Scientist: The target is YrbL, a PhoP regulatory network protein from an unclassified Acinetobacter, possibly just one domain of it. The binder is a nanobody, numbered sequentially along its chain.

The target sequence is: MYSKSEIAQAELLGSGANRYCVISPRDNSICLKIDLPFERKKTKNWRQSIQRYLSRNFNYFNENFVEWRAAKKLHKLVTHEIALEYIAPIYSLDESELGWILSTELVRNEDGTVAKSLHHHICENSTLSKQQLYKEIDKFCKFLLEYRIPLFDLNSGNMVIQQSSKGMRLYCVDIKSIARGKEIIPISYWSNRLMKKKILRRADRLKQVIKKQG

The starting nanobody is: QVQLQESGGGLVQAGESLRLSCAASGGTFSTYVMGWFRQAPGKEREFVASINLQLDIDYAMDFVKGRFTISRDNSKNTLYLQMNSLKPEDTAVYYCAAQRPRRLALREEDVDYWGQGTQVTVSS

A model of the two together, with the target as the first chain:
Amino acid sequence: MYSKSEIAQAELLGSGANRYCVISPRDNSICLKIDLPFERKKTKNWRQSIQRYLSRNFNYFNENFVEWRAAKKLHKLVTHEIALEYIAPIYSLDESELGWILSTELVRNEDGTVAKSLHHHICENSTLSKQQLYKEIDKFCKFLLEYRIPLFDLNSGNMVIQQSSKGMRLYCVDIKSIARGKEIIPISYWSNRLMKKKILRRADRLKQVIKKQG
Amino acid sequence: QVQLQESGGGLVQAGESLRLSCAASGGTFSTYVMGWFRQAPGKEREFVASINLQLDIDYAMDFVKGRFTISRDNSKNTLYLQMNSLKPEDTAVYYCAAQRPRRLALREEDVDYWGQGTQVTVSS
């Protein structure tokens, strides 16, 4: 069980709206996702306020629990071996002084450095080929469609680029949207045609973000 | 040019309280980790407490836990260290420090900006 002191000394990787990430002080191949304090950011609207209240007061709505459930759903659709080619594995969900900590694989480049998010590459005007990025997005979408994986949140912050002598690879590091249920229509009523259309639309949106930054 | 200016040090009796201030100027600190170190006579400088200003997460070493509280004033770009139940062992020069966020806790070798220090003396 990680202590507050241990985490305070760990290397900070970054943060999102509700969580921050550190390199595990016990294993540098592991990323720890940890809840941010409730009062950190003001919400933009009443929906965000309600969501934050629920995520603080109920484990079911907590992002680490949501992503943990997403991992279980993913492994009903694909083998671990296949998933490893596209999605950073989630190892455990453990209680700590800092709340529930989600342990995941820390994606690293061939040279051992931490793989940067697609968002980082776009914002820093990286020298990465846009055409290769489009190809990797297409490969990722083909994977999702082949195995009928309902991962709809295809934004640049949820994806990292692993670099090697063999080229670049795209990995998803946040799969929470797999676990998100429809309040009115369960996923079981979605046709393959509707899923394909949604995934391709989100992929096109992501490609447009890449095009506009260059 | 970033500058850190400490104030609020002085001489107090054991058991009393002091509040240290660190005014930051000449830059944007909203993404920094800021905090306090101290150096007692004849000892190495040691980390006391910090706050990550972007994440609003604070941390304090066990030797001051429960006695020292770090805080900030969002409108004044000022960091505070509230020191309660002071002991003679807390006698030191206290330094304000700022660094880019590598960790929640500060490390001396990572500090980008130092204050000049303020003396705190706790008499028995």
């Amino acid at each position: 069980m990680y202590s507050k002191s241990e985490i305070a000394q760990a290397e900070l990787l970054g943060s999102g709206a509700n969580r921050y990430c550190v390199i595990s002080p016990r294993d540098n191949s592991i990323c720890l996702k940890i809840d941010l304090p409730f009062e950190r950011k003001k919400t933009k609207n009443w929906r965000q306020s309600i969501q934050r209240y629920l995520s603080r007061n109920f484990n079911y709505f907590n992002e680490n629990f949501v992503e943990w459930r997403a991992a279980k759903k993913l492994h009903k659709l694909v083998t671990h071996e296949i998933a490893l080619e596209y999605i950073a594995p989630i190892y455990s969900l453990d209680e700590s002084e800092l709340g529930w900590i989600l342990s995941t694989e820390l994606v690293r480049n061939e040279d051992g450095t931490v793989a940067k998010s697609l968002h980082h590459h776009i914002c820093e005007n990286s020298t990465l080929s846009k055409q290769q990025l489009y190809k990797e997005i297409d490969k990722f979408c083909k994977f999702l469609l082949e195995y009928r994986i309902p991962l709809f949140d295809l934004n640049s912050g949820n994806m990292v680029i692993q670099q090697s002598s063999k080229g670049m690879r795209l990995y998803c590091v946040d799969i929470k949207s797999i676990a998100r249920g429809k309040e009115i229509i369960p996923i079981s009523y979605w046709s393959n045609r509707l899923m394909k259309k949604k995934i391709l639309r989100r992929a096109d949106r992501l490609k447009q973000v890449i095009k506009k930054q260059g | 040019q970033v500058q850190l200016q400490e104030s609020g040090g002085g001489l107090v009796q054991a058991g009393e309280s002091l509040r240290l201030s660190c005014a930051a100027s000449g830059g944007t600190f909203s993404t920094y980790v800021m905090g306090w170190f101290r150096q007692a006579p004849g000892k190495e400088r040691e980390f006391v407490a910090s706050i990550n200003l972007q994440l609003d997460i604070d941390y304090a070493m066990d030797f001051v836990k429960g006695r020292f509280t770090i805080s900030r004033d969002n409108s004044k770009n000022t960091l505070y260290l509230q020191m309660n139940s002071l002991k003679p062992e807390d006698t030191a020069v206290y330094y304000c420090a700022a660094q880019r966020p590598r960790r929640l806790a500060l490390r001396e070798e990572d500090v980008d900006y130092w204050g000049q220090g303020t003396q705190v003396t706790v008499s028995s």

Where does it sit?

Colleague: Against the target's N-terminal helix, around S5, A8 and Q9, and the neighbouring surface of L12, Y20, L36 and P37. The nanobody reaches these with CDR2 and CDR3. Every structure and verdict here comes from computation, with no affinity measured.

Scientist: Each candidate is compared with the reference, the best design so far. What about D58E in the nanobody's CDR2? The aspartate has no stable contact with the target.

Colleague: It is predicted to be tolerated, and the reference stays. Glutamate finds no lasting partner either, so its extra length probably matters little.

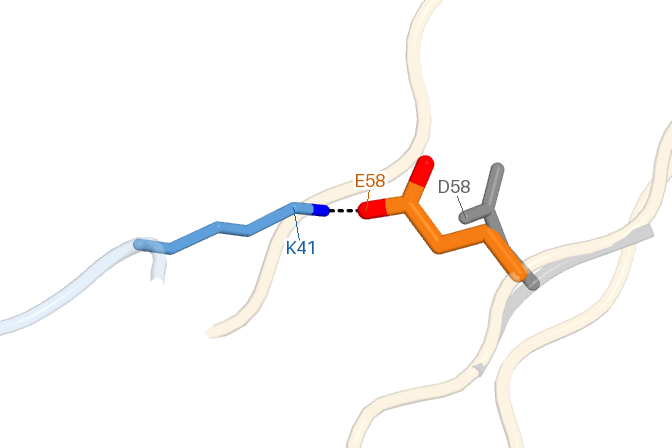
Binder substitution D58E near target K41, with the old side chain gray, the new one orange and target residues blue. Here and below, any dashes link polar atoms that lie close in one sampled model; only those that persist from model to model count as bonds in the text.

Scientist: And R103S with R107H, both in CDR3? R103 lies against target Q9 and hydrogen-bonds to its backbone, while R107 only grazes Q9.

Colleague: The pair is predicted to be tolerated, without displacing the reference. Serine still touches Q9 but lacks the hydrogen bond, histidine grazes Q9, and binder L55 loses target Y20. Neither arginine seems essential here.

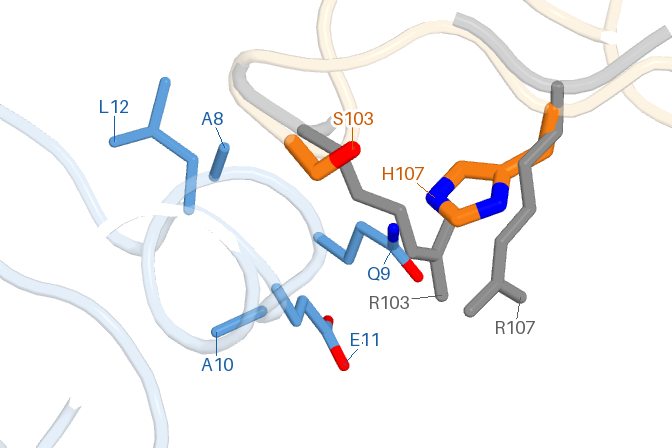
Binder R103S and R107H beside target residues A8 to L12.

Scientist: What does L55F do? That CDR2 leucine nestles against target L12, Y20 and L36.

Colleague: The prediction is that it is damaging. The candidate has no reliable placement on the target, so its contacts can't be read. A rigid ring may fit this hydrophobic patch less well than leucine does.

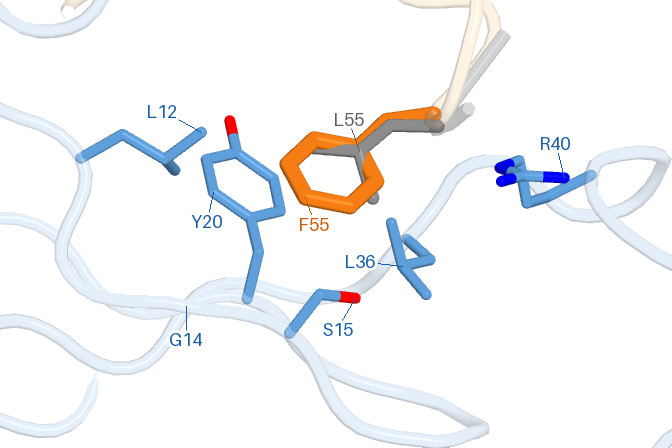
Binder L55F with target L12, S15, Y20 and L36 among its neighbours.

Scientist: Next is L104V in CDR3. The leucine touches target A8 and Y20, and its backbone hydrogen-bonds to that of A8.

Colleague: This is predicted to be advantageous and becomes the reference. Valine keeps those contacts, while binder D58 gains a salt bridge to target R40 and binder R103 meets target A10. The shorter side chain may let the loops settle more snugly.

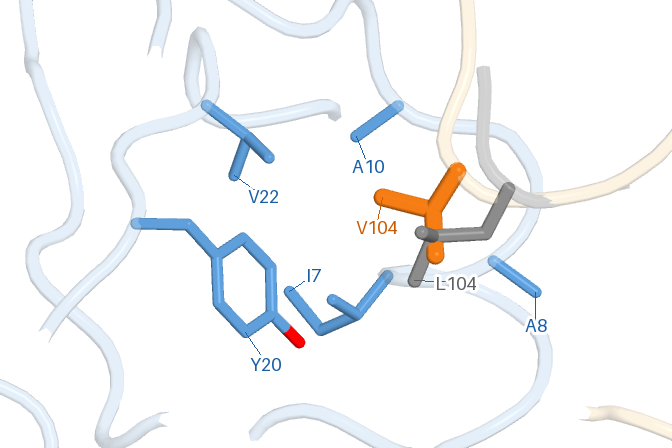
Binder L104V among target I7, A8, A10, Y20 and V22.

Scientist: With V104 in place, what about D110E? This CDR3 aspartate makes no persistent contact with the target.

Colleague: It is predicted to be advantageous, so E110 joins the reference, though it too stays off the target. Binder R107 gains a hydrogen bond to target Q9, the new R40 and A10 contacts vanish, and binder K65 approaches the like-charged target K4. That mixture doesn't explain the gain, which may be indirect.

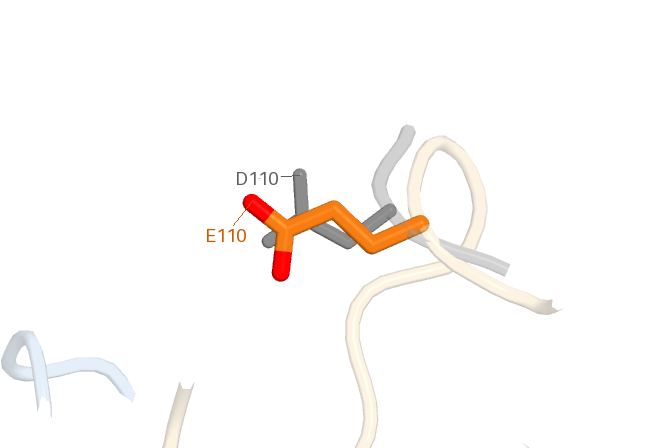
Binder D110E, with no target residue close enough to draw.

Scientist: How does L106S fare? This CDR3 leucine hydrogen-bonds to target Q9 through its backbone.

Colleague: It is predicted to be severely damaging, and no trustworthy complex emerges. Serine could make the same backbone bond, so the leucine side chain may be supporting the loop's shape.

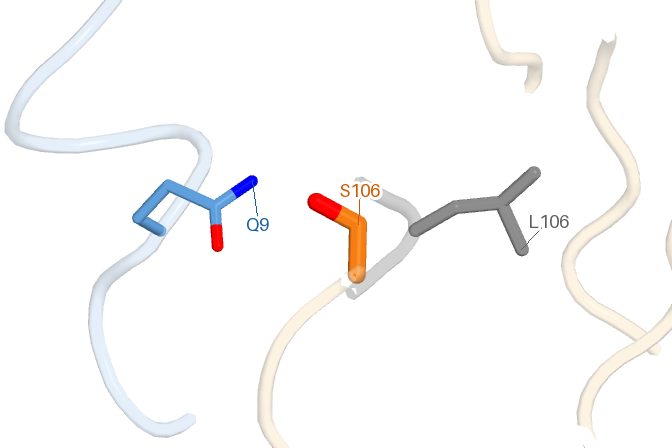
Binder L106S laid onto the earlier design's pose, beside target Q9.

Scientist: And Y59M in CDR2? The tyrosine now rests against target K4, S5 and A8.

Colleague: Methionine is predicted to be damaging. It keeps S5 and A8 but loses K4, and binder K65 also moves away from K4. A flexible chain probably covers this helix face less well than a broad ring.

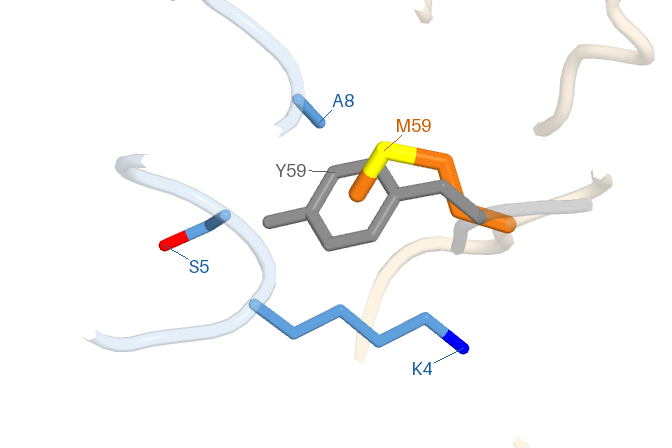
Binder Y59M against target K4, S5 and A8.

Scientist: What about L55F on the present reference, where the leucine still touches target L12, Y20 and L36?

Colleague: Here it is predicted to be strongly damaging. The ring touches L12 and S15 but misses Y20 and L36, and binder I57 picks up L36. Phenylalanine appears unable to sit where leucine does.

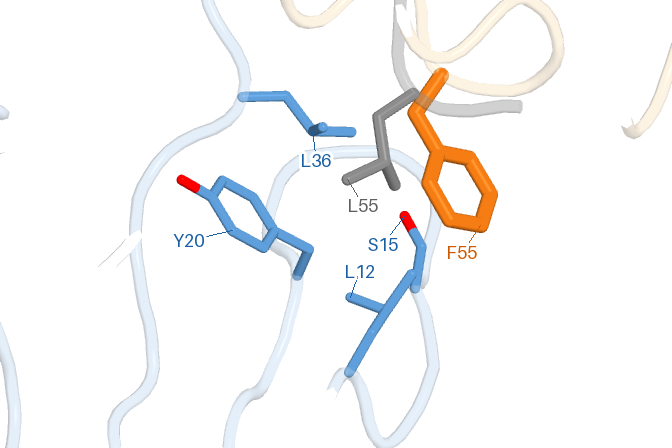
Binder L55F with target L12, S15, Y20 and L36.

Scientist: Now I57F with R107S. In CDR2, I57 leans on target Y20 and P37, and in CDR3, R107 hydrogen-bonds to target Q9.

Colleague: Together they are predicted to be advantageous, and both enter the reference. F57 reaches different target residues, K4, I7, A8 and L98, while S107 leaves the interface. Binder D58 gains a backbone hydrogen bond to K4, V104 trades Y20 for I7, R103 shifts its packing from Q9 to A10, and K65 withdraws from K4. The ring's broad nonpolar contact is a plausible cause, but the two substitutions can't be separated.

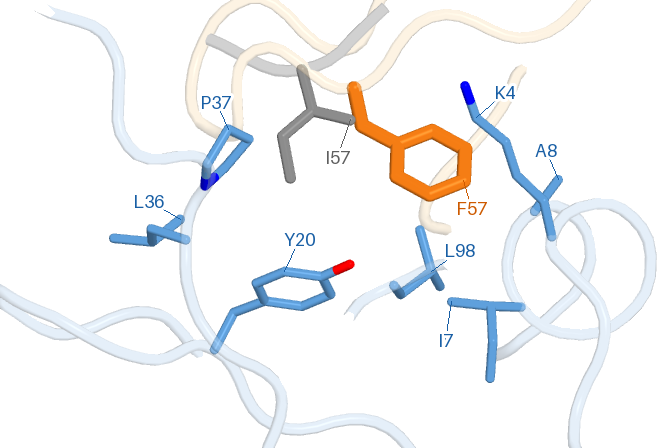
Binder I57F with target K4, I7, A8, Y20, L36, P37 and L98.

Scientist: What happens with A105S? This CDR3 alanine touches target A8, and their backbones share a hydrogen bond.

Colleague: Serine is predicted to be tolerated, leaving the reference as it is. Both contacts survive, presumably because serine is still small and the bond needs only main-chain atoms.

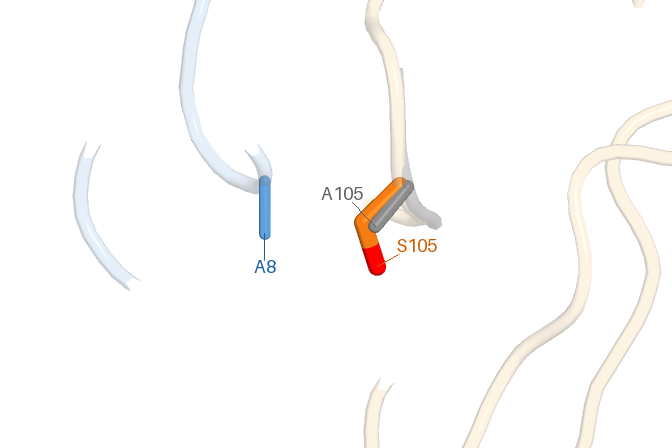
Binder A105S beside target A8.

Scientist: And L55F combined with R102Q? L55 has its usual three partners, and R102 in CDR3 pairs backbone to backbone with target L12.

Colleague: The combination is predicted to be very damaging. Yet Q102 keeps the backbone bond, and F55 touches target L12, S15, Y20 and L36, so lost contacts don't explain it. The earlier results make the ring the likelier cause, though a cost from Q102 can't be excluded.

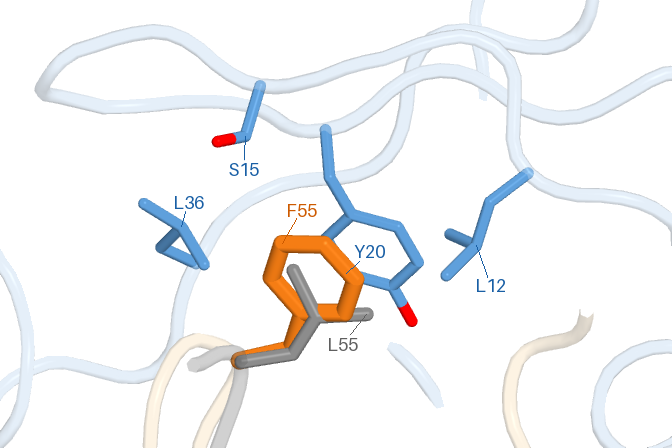
Binder L55F with target L12, S15, Y20 and L36.

Scientist: What about D58S? The aspartate now has both a backbone hydrogen bond and a salt bridge to target K4.

Colleague: It is predicted to be tolerated, and the reference keeps D58. The backbone bond remains, while the salt bridge goes and binder F57 loses target I7. The charge pair seems to contribute little, as is common near water.

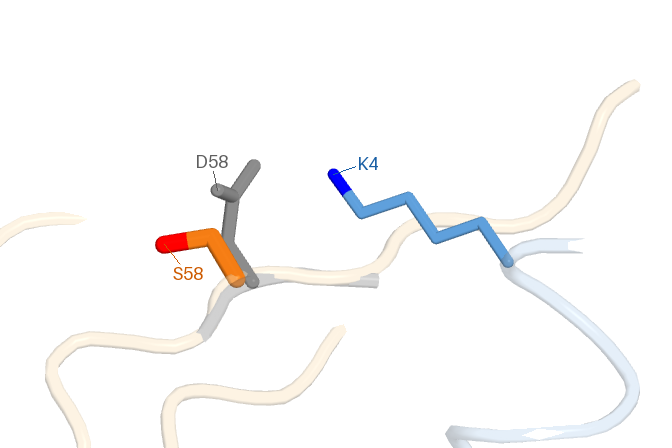
Binder D58S beside target K4.

Scientist: Then F57E, replacing the ring that lies against target K4, I7, A8 and L98?

Colleague: That is predicted to be heavily damaging. Glutamate gives up all four partners and touches only target P37. A carboxylate is costly to bury among nonpolar groups, which probably keeps it out of the ring's place.

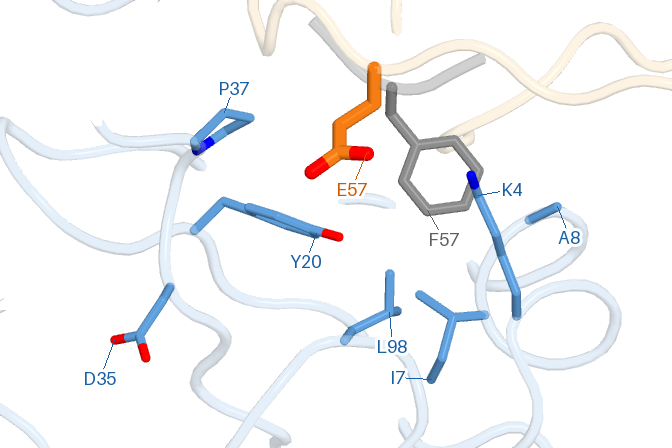
Binder F57E with target K4, I7, A8, Y20, D35, P37 and L98.

Scientist: How about L55G with Y59R? L55 covers target L12, Y20 and L36, and Y59 covers target S5 and A8.

Colleague: This candidate is predicted to be severely damaging, with no dependable binding geometry. Glycine removes a hydrophobic side chain and loosens the backbone, while arginine may bring positive charge near target K4. Either or both could be responsible.

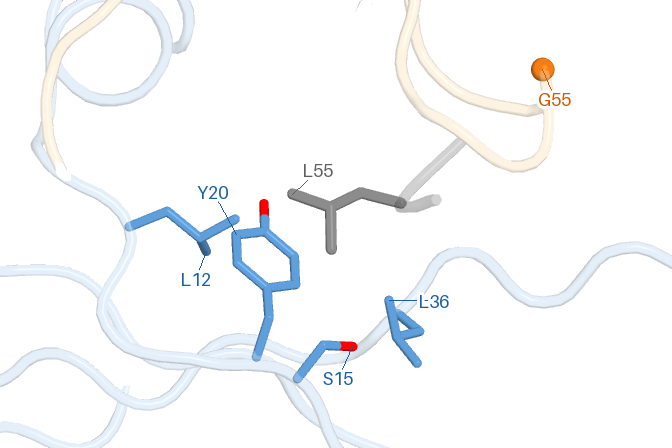
Binder L55G laid onto the earlier design's pose, with target L12, S15, Y20 and L36.

Scientist: And L55Q with D56N? The leucine sits on that same patch, while its CDR2 neighbour D56 only brushes target P37 and E39.

Colleague: They are predicted to be highly damaging. Q55 just skims target L12 and S15, and N56 has no stable contact. Binder F57 loses target I7, although D58 gains contact and a salt bridge with target R40. A polar amide probably suits the leucine's patch poorly, but N56 may contribute.

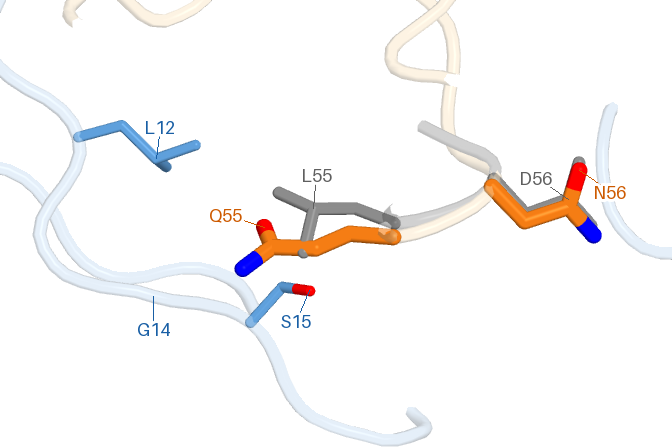
Binder L55Q and D56N near target L12, G14 and S15, with the old binder laid onto the new pose.

Scientist: What of D56E with Y59D? D56 is at the fringe of target P37 and E39, and Y59 lies against target S5 and A8.

Colleague: The pair is predicted to be deeply damaging. E56 touches P37 but brings its negative charge close to E39, D59 scarcely reaches A8, and binder F57 again loses target I7. Repulsion and lost helix coverage are both plausible reasons.

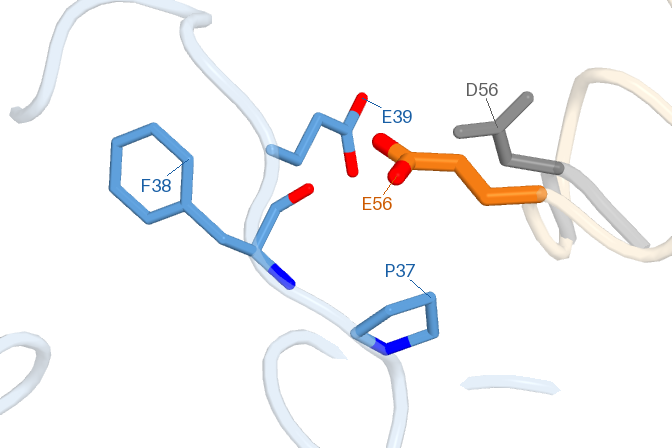
Binder D56E beside target P37, F38 and E39.

Scientist: Does D58E behave differently now that the aspartate has its backbone bond and salt bridge to target K4?

Colleague: It is again predicted to be tolerated, with no change of reference. Like serine, glutamate keeps the backbone bond without the salt bridge, suggesting that this side chain matters little.

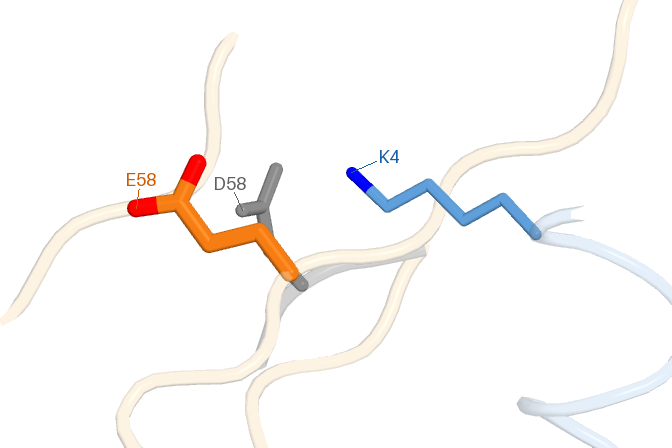
Binder D58E beside target K4.

Scientist: And F57Y with R103F? F57 touches target K4, I7, A8 and L98, while R103 touches target A10 and hydrogen-bonds to the backbone of Q9.

Colleague: This is predicted to be markedly damaging, a large drop. Y57 adds hydrogen bonds to the backbones of K4 and A8 but loses I7. F103 touches target A10 and E11 but drops the Q9 bond. Serine at 103 gave up that bond harmlessly in an earlier pair, so the hydroxyl at 57 or the ring at 103 may be the problem.

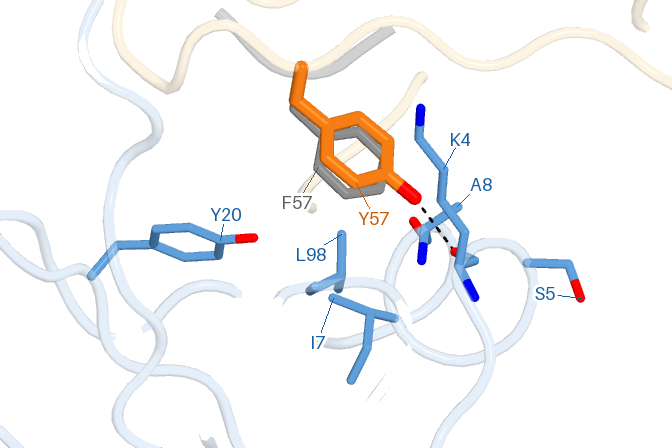
Binder F57Y with target K4, S5, I7, A8, Y20 and L98.

Scientist: Which design is best overall?

Colleague: The one carrying I57F, L104V, R107S and D110E. It is predicted to be far better than the start, with a confidently modelled interface.

Its sequence is: QVQLQESGGGLVQAGESLRLSCAASGGTFSTYVMGWFRQAPGKEREFVASINLQLDFDYAMDFVKGRFTISRDNSKNTLYLQMNSLKPEDTAVYYCAAQRPRRVALSEEEVDYWGQGTQVTVSS

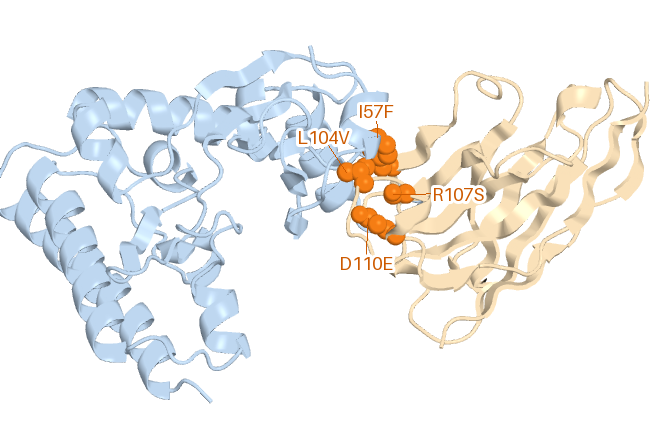
The final complex, with the target pale blue, the binder pale orange and side chains that differ from the start as orange spheres.

Scientist: So what does this target want from a binder?

Colleague: The predictions favor well-fitted hydrophobic and aromatic side chains in CDR2: leucine at 55 against target L12, Y20 and L36, phenylalanine at 57 against K4, I7, A8 and L98, and tyrosine at 59 over S5 and A8. In CDR3, they favor backbone hydrogen bonds from binder 102, 104 and 105 to target L12, A10 and A8, with a compact valine at 104 and a small residue at 105. Leucine at 106 and glutamate at 110 are also favored, perhaps for loop shape, while 58 accepts glutamate or serine.

They disfavor phenylalanine at 55, glutamate at 57, methionine at 59 and serine at 106. Paired substitutions also warn, less certainly, against glycine or glutamine at 55, charge at 59, a longer acid at 56 near target E39, and tyrosine at 57 together with phenylalanine at 103.